# Side-chain substitutions in a nanobody directed at sarcosine oxidase subunit gamma

The target is the gamma subunit of sarcosine oxidase from Alphaproteobacteria. The site considered here consists mainly of β-strands, with adjoining loops, and mixes hydrophobic side chains with polar and positively charged ones.

Target sequence: MRLASLAARGADIDGFRAAVEREFGAALPLRPGRSAHGTTAFVCSGRHQWLVVGGASGELLPRLASCVGESGYVTDLTGSRTVVRISGTRARDGLMKLLPIDLHEDAFCVGSAASTVAVRMPVQIWQTDEGPTYEITASRSYGLSLWKALLAAFAEYGCETVR

The binder is a nanobody (VHH) of 124 residues, with the starting sequence: QVQLVESGGGLVQAGGSLRLSCAASGRTFILFTMGWFRQAPGKEREFVAAIGLDGGSTYYADSVKGRFTISRDNAKNTVYLQMNSLKPEDTAVYYCAAANQLFPSPDADDYDYWGQGTQVTVSS

Backbone model:
């Protein structure tokens, strides 16, 4: 898995969006949300900035950089952020013990994304499928603390950890 | 709603150092990217430095890179700007700013909350 940040530079956000959408086939969300096409997903992380999730191939960063040129910023985050995937019928229940947001399906669905706190750790979370599956990201410096908090939240349900 | 109050400005000789502080109150501080901007008389406001939510992502203007360090203390709801090797061209009013976003930005339009500023004067 490759992870990058993408941010627009300058005033022409519509042109920037069009260029990225043309290259990757996925819309850049302008509000909290996730959009994906193929192996690439874009998650709104603020005003005119996104987290970009790609496959393991390593082509993500060069494609982004070539696509936006001087109209944006691209930064490799693969080594600086932890991403944890949580899946299963009890995923929503466990996550709502940890996060102060409503993850019920009428408030949070596939394509939804939010910025929130886990305990005192800033995290971003998004839903990728109807299993449901969620992905949570935090700074690598919080990696162990986030992992422990997740295990504690899911203790009553049990969970299987995989690499 | 976030309120920002800068402190630590003053008069310093060229080559000296100064540390600015910005105390934040209101909404949850740890969810904001924090930035420093400055404005010299007769000039446009310019970006100085910014720091993301976790303190790991930083971005500096080329003119201050290597001399200035931005940091944050989430327990105290405070962001700092350590300014070393100061030059007369660093003379300006320094503003603290906050944005509800994950990563630092050099664009002032991305910041929703601003302090009133603190004067830094570097004499030759």
């Amino acid at each position: 898995m490759r992870l990058a940040s993408l941010a627009a530079r300058g005033a022409d956000i519509d042109g920037f969006r069009a260029a990225v959408e043309r290259e990757f086939g996925a819309a850049l969300p302008l509000r909290p949300g996730r959009s994906a096409h193929g192996t690439t997903a874009f998650v709104c992380s603020g005003r005119h900035q996104w987290l970009v999730v790609g496959g393991a191939s390593g082509e993500l960063l060069p494609r982004l950089a070539s696509c936006v040129g001087e109209s944006g910023y691209v930064t490799d985050l693969t080594g600086s952020r932890t991403v944890v995937r949580i899946s299963g019928t009890r995923a929503r229940d466990g996550l709502m013990k940890l996060l102060p947001i409503d993850l019920h399906e009428d408030a949070f669905c596939v394509g939804s994304a939010a910025s929130t706190v886990a305990v005192r750790m800033p995290v971003q979370i998004w839903q990728t499928d109807e299993g449901p599956t969620y992905e949570i990201t935090a700074s690598r410096s919080y990696g162990l603390s986030l992992w422990k908090a997740l295990l504690a939240a899911f203790a009553e349900y049990g969970c299987e950890t995989v690499r | 709603q976030v309120q920002l109050v800068e402190s630590g400005g003053g008069l310093v000789q060229a080559g000296g150092s100064l540390r600015l502080s910005c105390a934040a109150s209101g909404r949850t501080f740890i969810l904001f990217t924090m930035g420093w901007f400055r404005q010299a008389p007769g000039k446009e406001r310019e970006f100085v430095a910014a720091i993301g939510l976790d303190g790991g992502s930083t971005y500096y203007a080329d003119s201050v890179k290597g001399r200035f360090t931005i940091s944050r203390d989430n327990a105290k709801n405070t962001v700092y700007l350590q300014m070393n090797s100061l030059k007369p061209e660093d003379t300006a009013v320094y503003y603290c700013a906050a944005a509800n976003q994950l990563f630092p930005s050099p664009d002032a339009d991305d910041y929703d909350y601003w302090g009133q500023g603190t004067q830094v004067t570097v004499s030759s």

All structures and binding outcomes described here are computed rather than measured. Residues are numbered sequentially along each chain, not by an antibody scheme.

In the starting model, Ile30 and Leu31 of the binder's CDR1 and Leu53 of CDR2 cover a target patch formed by Thr116, Val117, Arg120 and Pro122. In CDR3, Gln101, Leu102 and Phe103 lie around target Ser45, Gln49 and Leu51. Each round introduces one mutation into the baseline, the best design so far, and is judged against it.

## Round 1: Phe103Met

When Phe103Met is introduced into the starting design, predicted binding improves. The CDR3 phenylalanine rests against target Ser5, Gln49, Leu51 and Leu77, with a hydrogen bond from its backbone to Gln49. Methionine retains all of these except the Leu51 contact. Elsewhere, binder Asp112 gains a salt bridge with target Arg47, while binder Leu102 loses contact with target Gln124. A flexible, unbranched side chain may let the loop settle more comfortably than a rigid ring does. Met103 is carried forward.

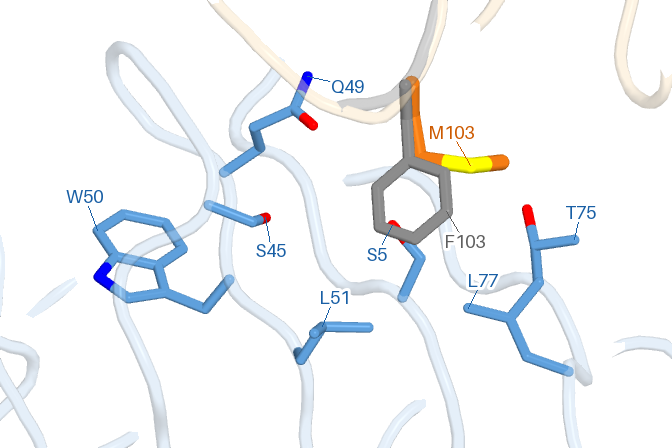
Phe103Met near target Ser5, Gln49, Leu51 and Leu77, with the old side chain in gray, the new one in orange and target residues in blue. Throughout, dashed lines are the polar contacts of just the one model drawn; a bond that most other predictions lack is treated as absent in the text.

## Round 2: Pro104Ser

As a result of Pro104Ser, predicted affinity decreases. Either residue at this CDR3 position only grazes target Gln49, so the contacts do not explain the decline. One possibility is that proline, by restricting the backbone, helps to hold its neighbors in place. The baseline keeps Pro104.

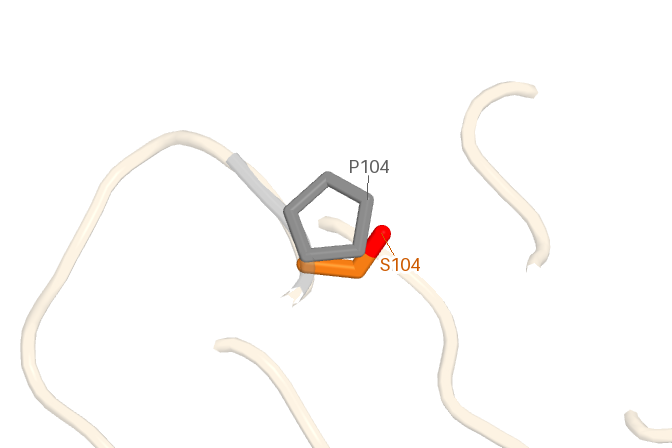
Pro104Ser, with no target residue close enough to be drawn.

## Round 3: Leu53Trp

After Leu53Trp, modelled binding remains comparable to that of the baseline. In CDR2, leucine touches only target Pro122, whereas tryptophan also reaches target Ser115, Val123 and Gln124, and the backbone of binder Asp54 gains a hydrogen bond to target Arg81. However, binder Ile30, Leu31 and Leu102 lose their respective contacts with target Arg120, Val117 and Arg81. The gains around the larger ring seem to be offset by these losses, and Leu53 stays.

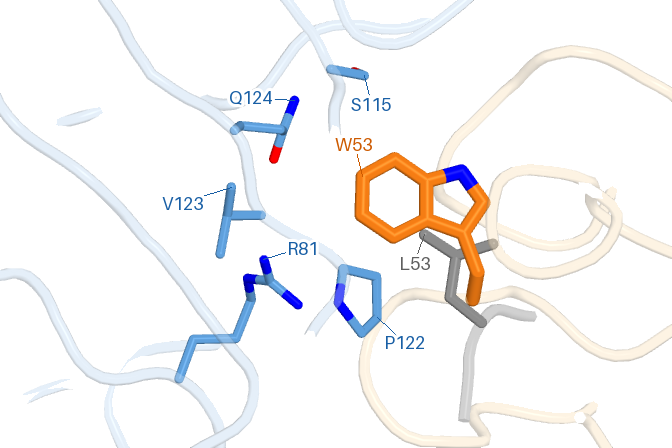
Leu53Trp beside target Arg81, Ser115, Pro122, Val123 and Gln124.

## Round 4: Asp107Gln

The interface with Asp107Gln is predicted to be better than that of the baseline. Aspartate at this CDR3 position makes no lasting contact with the target. Glutamine forms hydrogen bonds to the backbone of target Ala8 and Gly10 and lies against Arg9 between them. Its extra length and its amide, which can both donate and accept hydrogen bonds, plausibly suit the exposed backbone of this loop. Gln107 joins Met103 in the baseline.

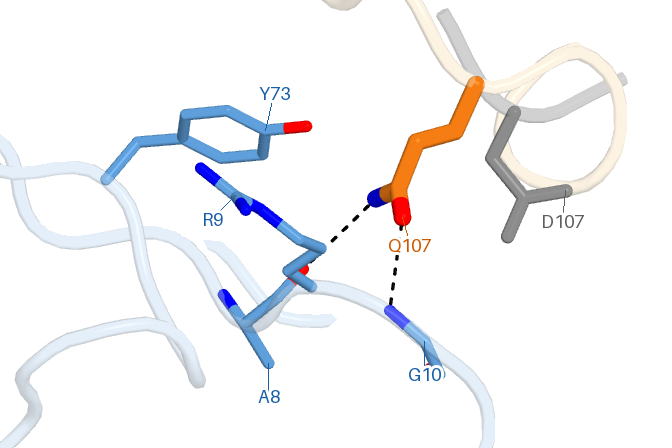
Asp107Gln with target Ala8, Arg9, Gly10 and Tyr73.

## Round 5: Tyr59Trp

With Tyr59Trp, the binder is predicted to hold the target more tightly. The CDR2 tyrosine merely brushes target Tyr73, while tryptophan packs against it. The larger indole probably spans a gap that a single ring cannot close. Trp59 is adopted alongside Met103 and Gln107.

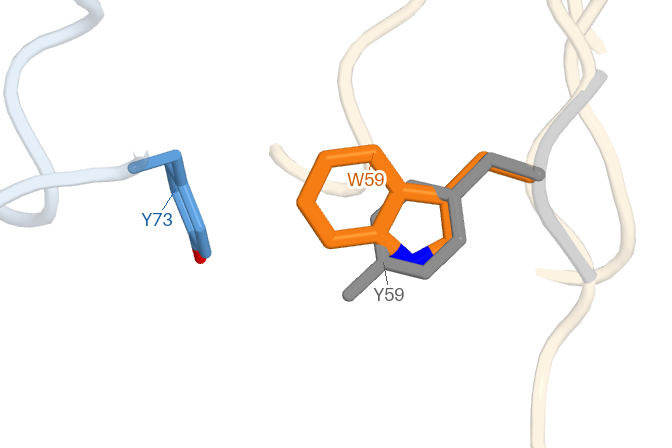
Tyr59Trp next to target Tyr73.

## Round 6: Ile30Leu

Following Ile30Leu, the modelled complex shows essentially unchanged binding. Both isomers sit against target Val117 and Arg120, which suggests that this CDR1 position accepts either branching pattern in an aliphatic side chain of this size. The baseline retains Ile30.

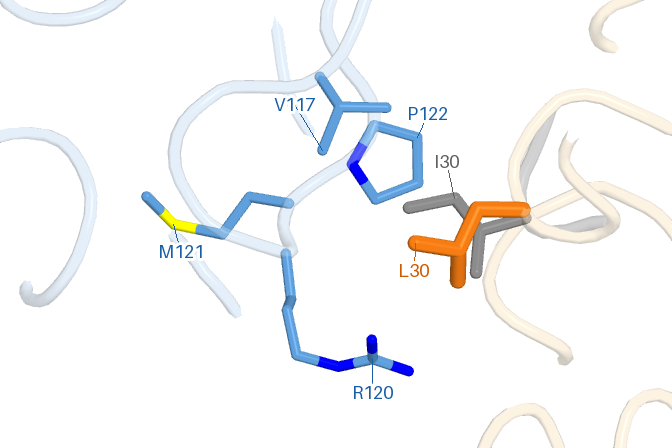
Ile30Leu beside target Val117, Arg120, Met121 and Pro122.

## Round 7: Trp59Phe

When Trp59Phe is introduced into the baseline, predicted binding weakens. Tryptophan rests on target Tyr73, but phenylalanine finds no stable partner, and binder Leu102 also loses its packing against target Ser45. Together with the original tyrosine, this implies that an aromatic ring alone is insufficient and that the reach of the indole matters. Trp59 remains.

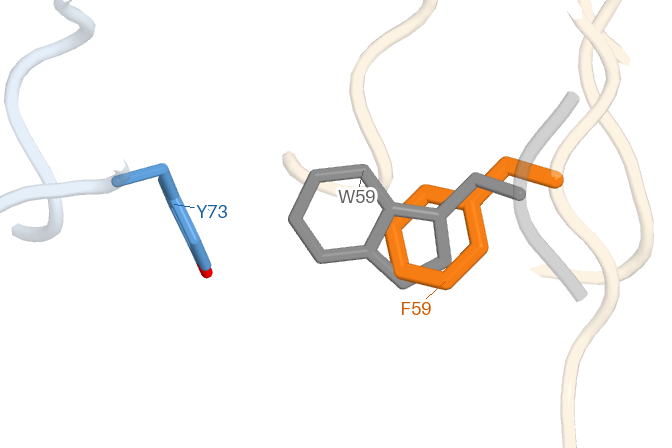
Trp59Phe next to target Tyr73.

## Round 8: Leu31Phe

As a result of Leu31Phe, computed affinity falls. The CDR1 leucine fits against target Thr116, Val117 and Pro122. Phenylalanine keeps the first two contacts but loses the last, and neighboring binder Ile30 parts from target Arg120. The patch appears to accommodate a compact aliphatic group better than a broad, flat ring, and Leu31 is kept.

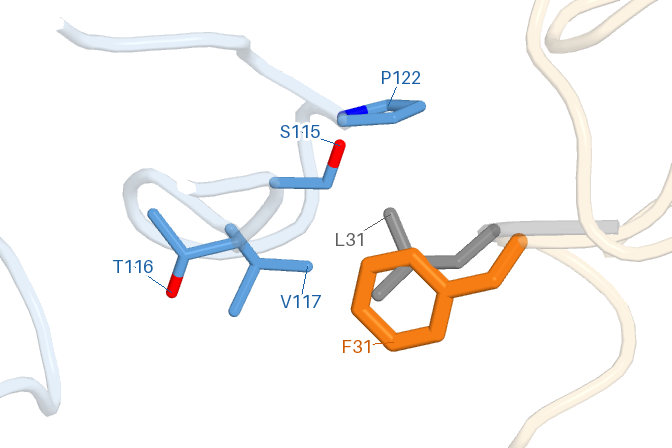
Leu31Phe with target Ser115, Thr116, Val117 and Pro122.

## Round 9: Gln101His

Modelled binding deteriorates after Gln101His. Glutamine in CDR3 contacts only target Gln49. Histidine preserves that contact, adds packing against target Gly46 and Arg47, and forms a hydrogen bond to the Arg47 backbone. These gains do not account for the poorer result, although fitting the ring against the loop might carry a cost in strain or desolvation. Gln101 stays in the baseline.

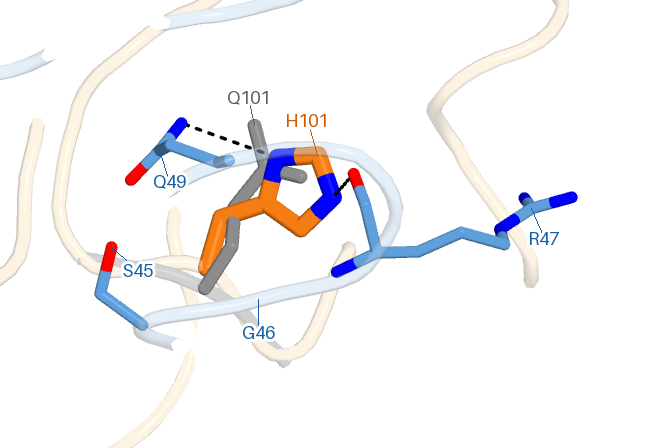
Gln101His near target Ser45, Gly46, Arg47 and Gln49.

## Round 10: Gln107Tyr

The interface with Gln107Tyr is expected to be worse than that of the baseline. Tyrosine still lies against target Arg9 but lacks glutamine's hydrogen bonds to the backbone of target Ala8 and Gly10. Contacts that the current baseline makes between binder Asp54 and target Ser139, and between binder Leu102 and target Gln124, also disappear. Packing alone seems a poor substitute for the amide's hydrogen bonds, and Gln107 is retained.

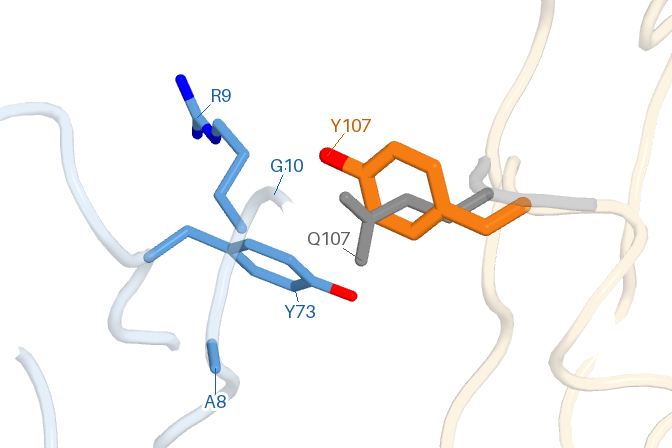
Gln107Tyr with target Ala8, Arg9, Gly10 and Tyr73.

## Round 11: Met103Phe

With Met103Phe, which restores the starting residue, the binder is predicted to bind less tightly. In the current baseline, methionine touches target Gln49 and Leu77. Phenylalanine adds target Ser5 and Leu51 and preserves the backbone hydrogen bond to Gln49. As in the first round, the wider set of contacts belongs to the poorer design, suggesting that ease of fit matters more here than coverage. Met103 stays.

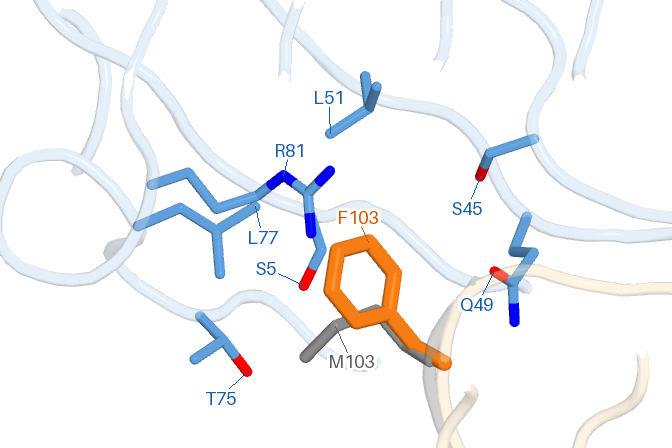
Met103Phe among target residues including Ser5, Gln49, Leu51 and Leu77.

## Round 12: Gln107Asp

Following Gln107Asp, another reversion, the modelled complex shows impaired binding. The hydrogen bonds to target Ala8 and Gly10 and the packing against target Arg9 are all lost. Despite its negative charge, aspartate forms no steady salt bridge with that arginine, perhaps because it is too short. The baseline keeps Gln107.

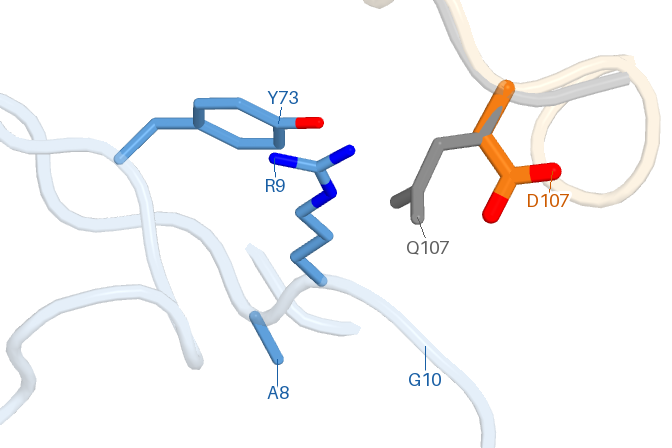
Gln107Asp near target Ala8, Arg9, Gly10 and Tyr73.

## Round 13: Leu31Trp

When Leu31Trp is introduced, predicted binding is greatly weakened. Leucine sits against target Thr116, Val117 and Pro122, but the tryptophan variant cannot be placed reliably on the target, so its contacts are unknown. The decline from leucine through phenylalanine to tryptophan is consistent with limited room at this patch. Leu31 remains.

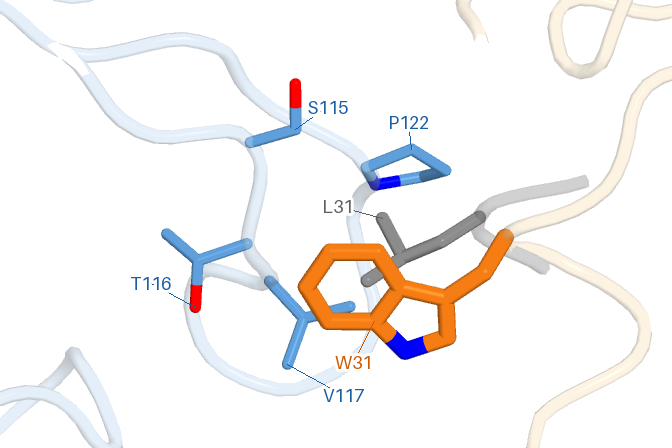
Leu31Trp with target Ser115, Thr116, Val117 and Pro122.

## Round 14: Met103Ile

As a result of Met103Ile, predicted affinity decreases. Isoleucine maintains the contacts with target Gln49 and Leu77, including the backbone hydrogen bond, and adds target Ser5. The losses lie elsewhere: binder Asp54 leaves target Ser139, binder Gln101 leaves target Gln49, and the backbone of binder Asp109 no longer bonds to target Arg47. Branching close to the backbone may shift CDR3, in keeping with a preference for a flexible chain here. Met103 is retained.

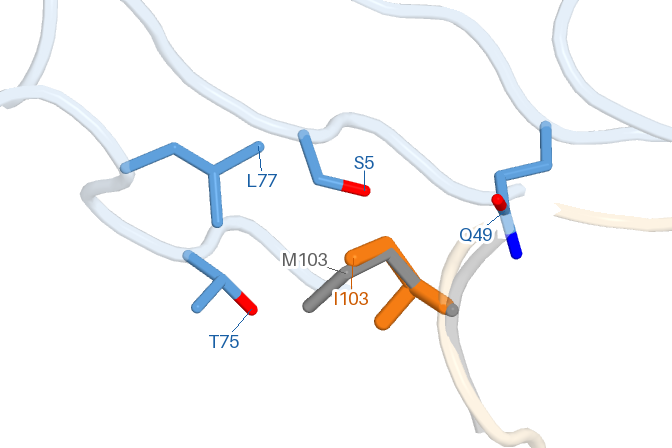
Met103Ile beside target Ser5, Gln49, Thr75 and Leu77.

## Round 15: Gln101Arg

After Gln101Arg, computed binding deteriorates. Arginine keeps glutamine's contact with target Gln49, adds target Gly46 and forms a hydrogen bond to the backbone of target Arg47. Once more, the contacts do not explain the outcome. Since histidine behaves similarly, a larger side chain pressed toward this loop may cost more than it returns. Gln101 is kept.

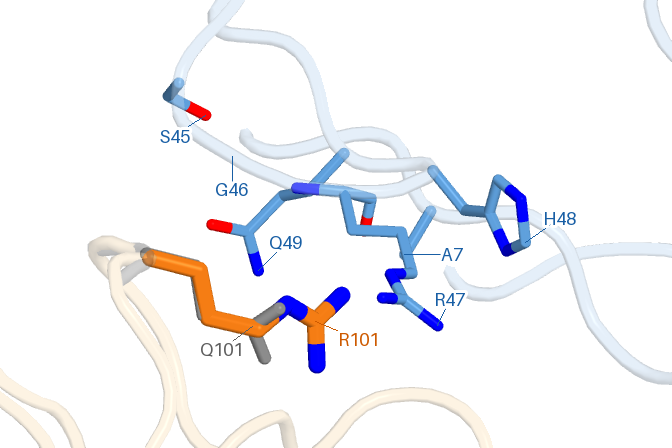
Gln101Arg near target Ser45, Gly46, Arg47, His48 and Gln49.

## Tyr59Trp+Phe103Met+Asp107Gln

The best design overall carries Tyr59Trp+Phe103Met+Asp107Gln. It is predicted to bind far better than the starting nanobody, and its interface is modelled with confidence.

Final sequence: QVQLVESGGGLVQAGGSLRLSCAASGRTFILFTMGWFRQAPGKEREFVAAIGLDGGSTWYADSVKGRFTISRDNAKNTVYLQMNSLKPEDTAVYYCAAANQLMPSPQADDYDYWGQGTQVTVSS

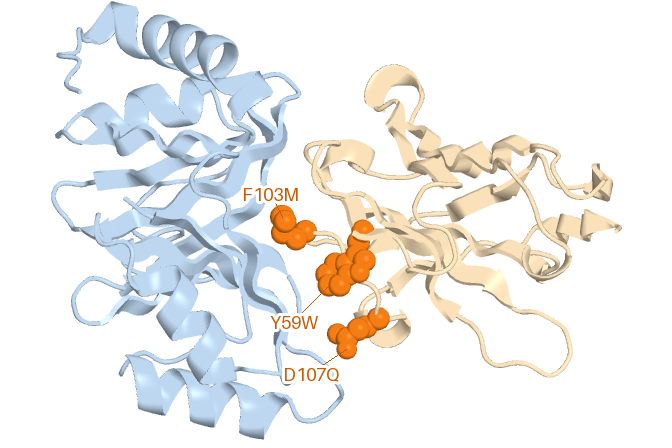
The whole final complex, with the target in pale blue, the binder in pale orange and the side chains of Trp59, Met103 and Gln107 as orange spheres.

The predictions favor an interface centered on CDR3. Binder Leu102, which is not varied here, pairs its backbone with that of target Ser45 and packs against target Leu51, Arg81 and Gln124. Beside it, binder position 103 does best with flexible, unbranched methionine over target Gln49 and Leu77. Position 107 benefits from an amide long enough to reach the target backbone at Ala8 and Gly10. Binder Asp109 and Asp112 engage target Arg47, though their individual contributions are untested.

In the other loops, the preferred size depends on the position. Binder position 59 favors a large indole that reaches target Tyr73, whereas position 31 favors compact leucine against target Thr116, Val117 and Pro122. The binder is more tolerant at position 30, which accepts isoleucine or leucine, and at position 53, which accepts leucine or tryptophan.

The predictions argue against aromatic bulk at binder position 31, smaller rings at 59, phenylalanine or isoleucine at 103, and aspartate or tyrosine at 107. They also favor keeping Pro104 over serine, and Gln101 over histidine or arginine, even though those larger residues touch more of the target.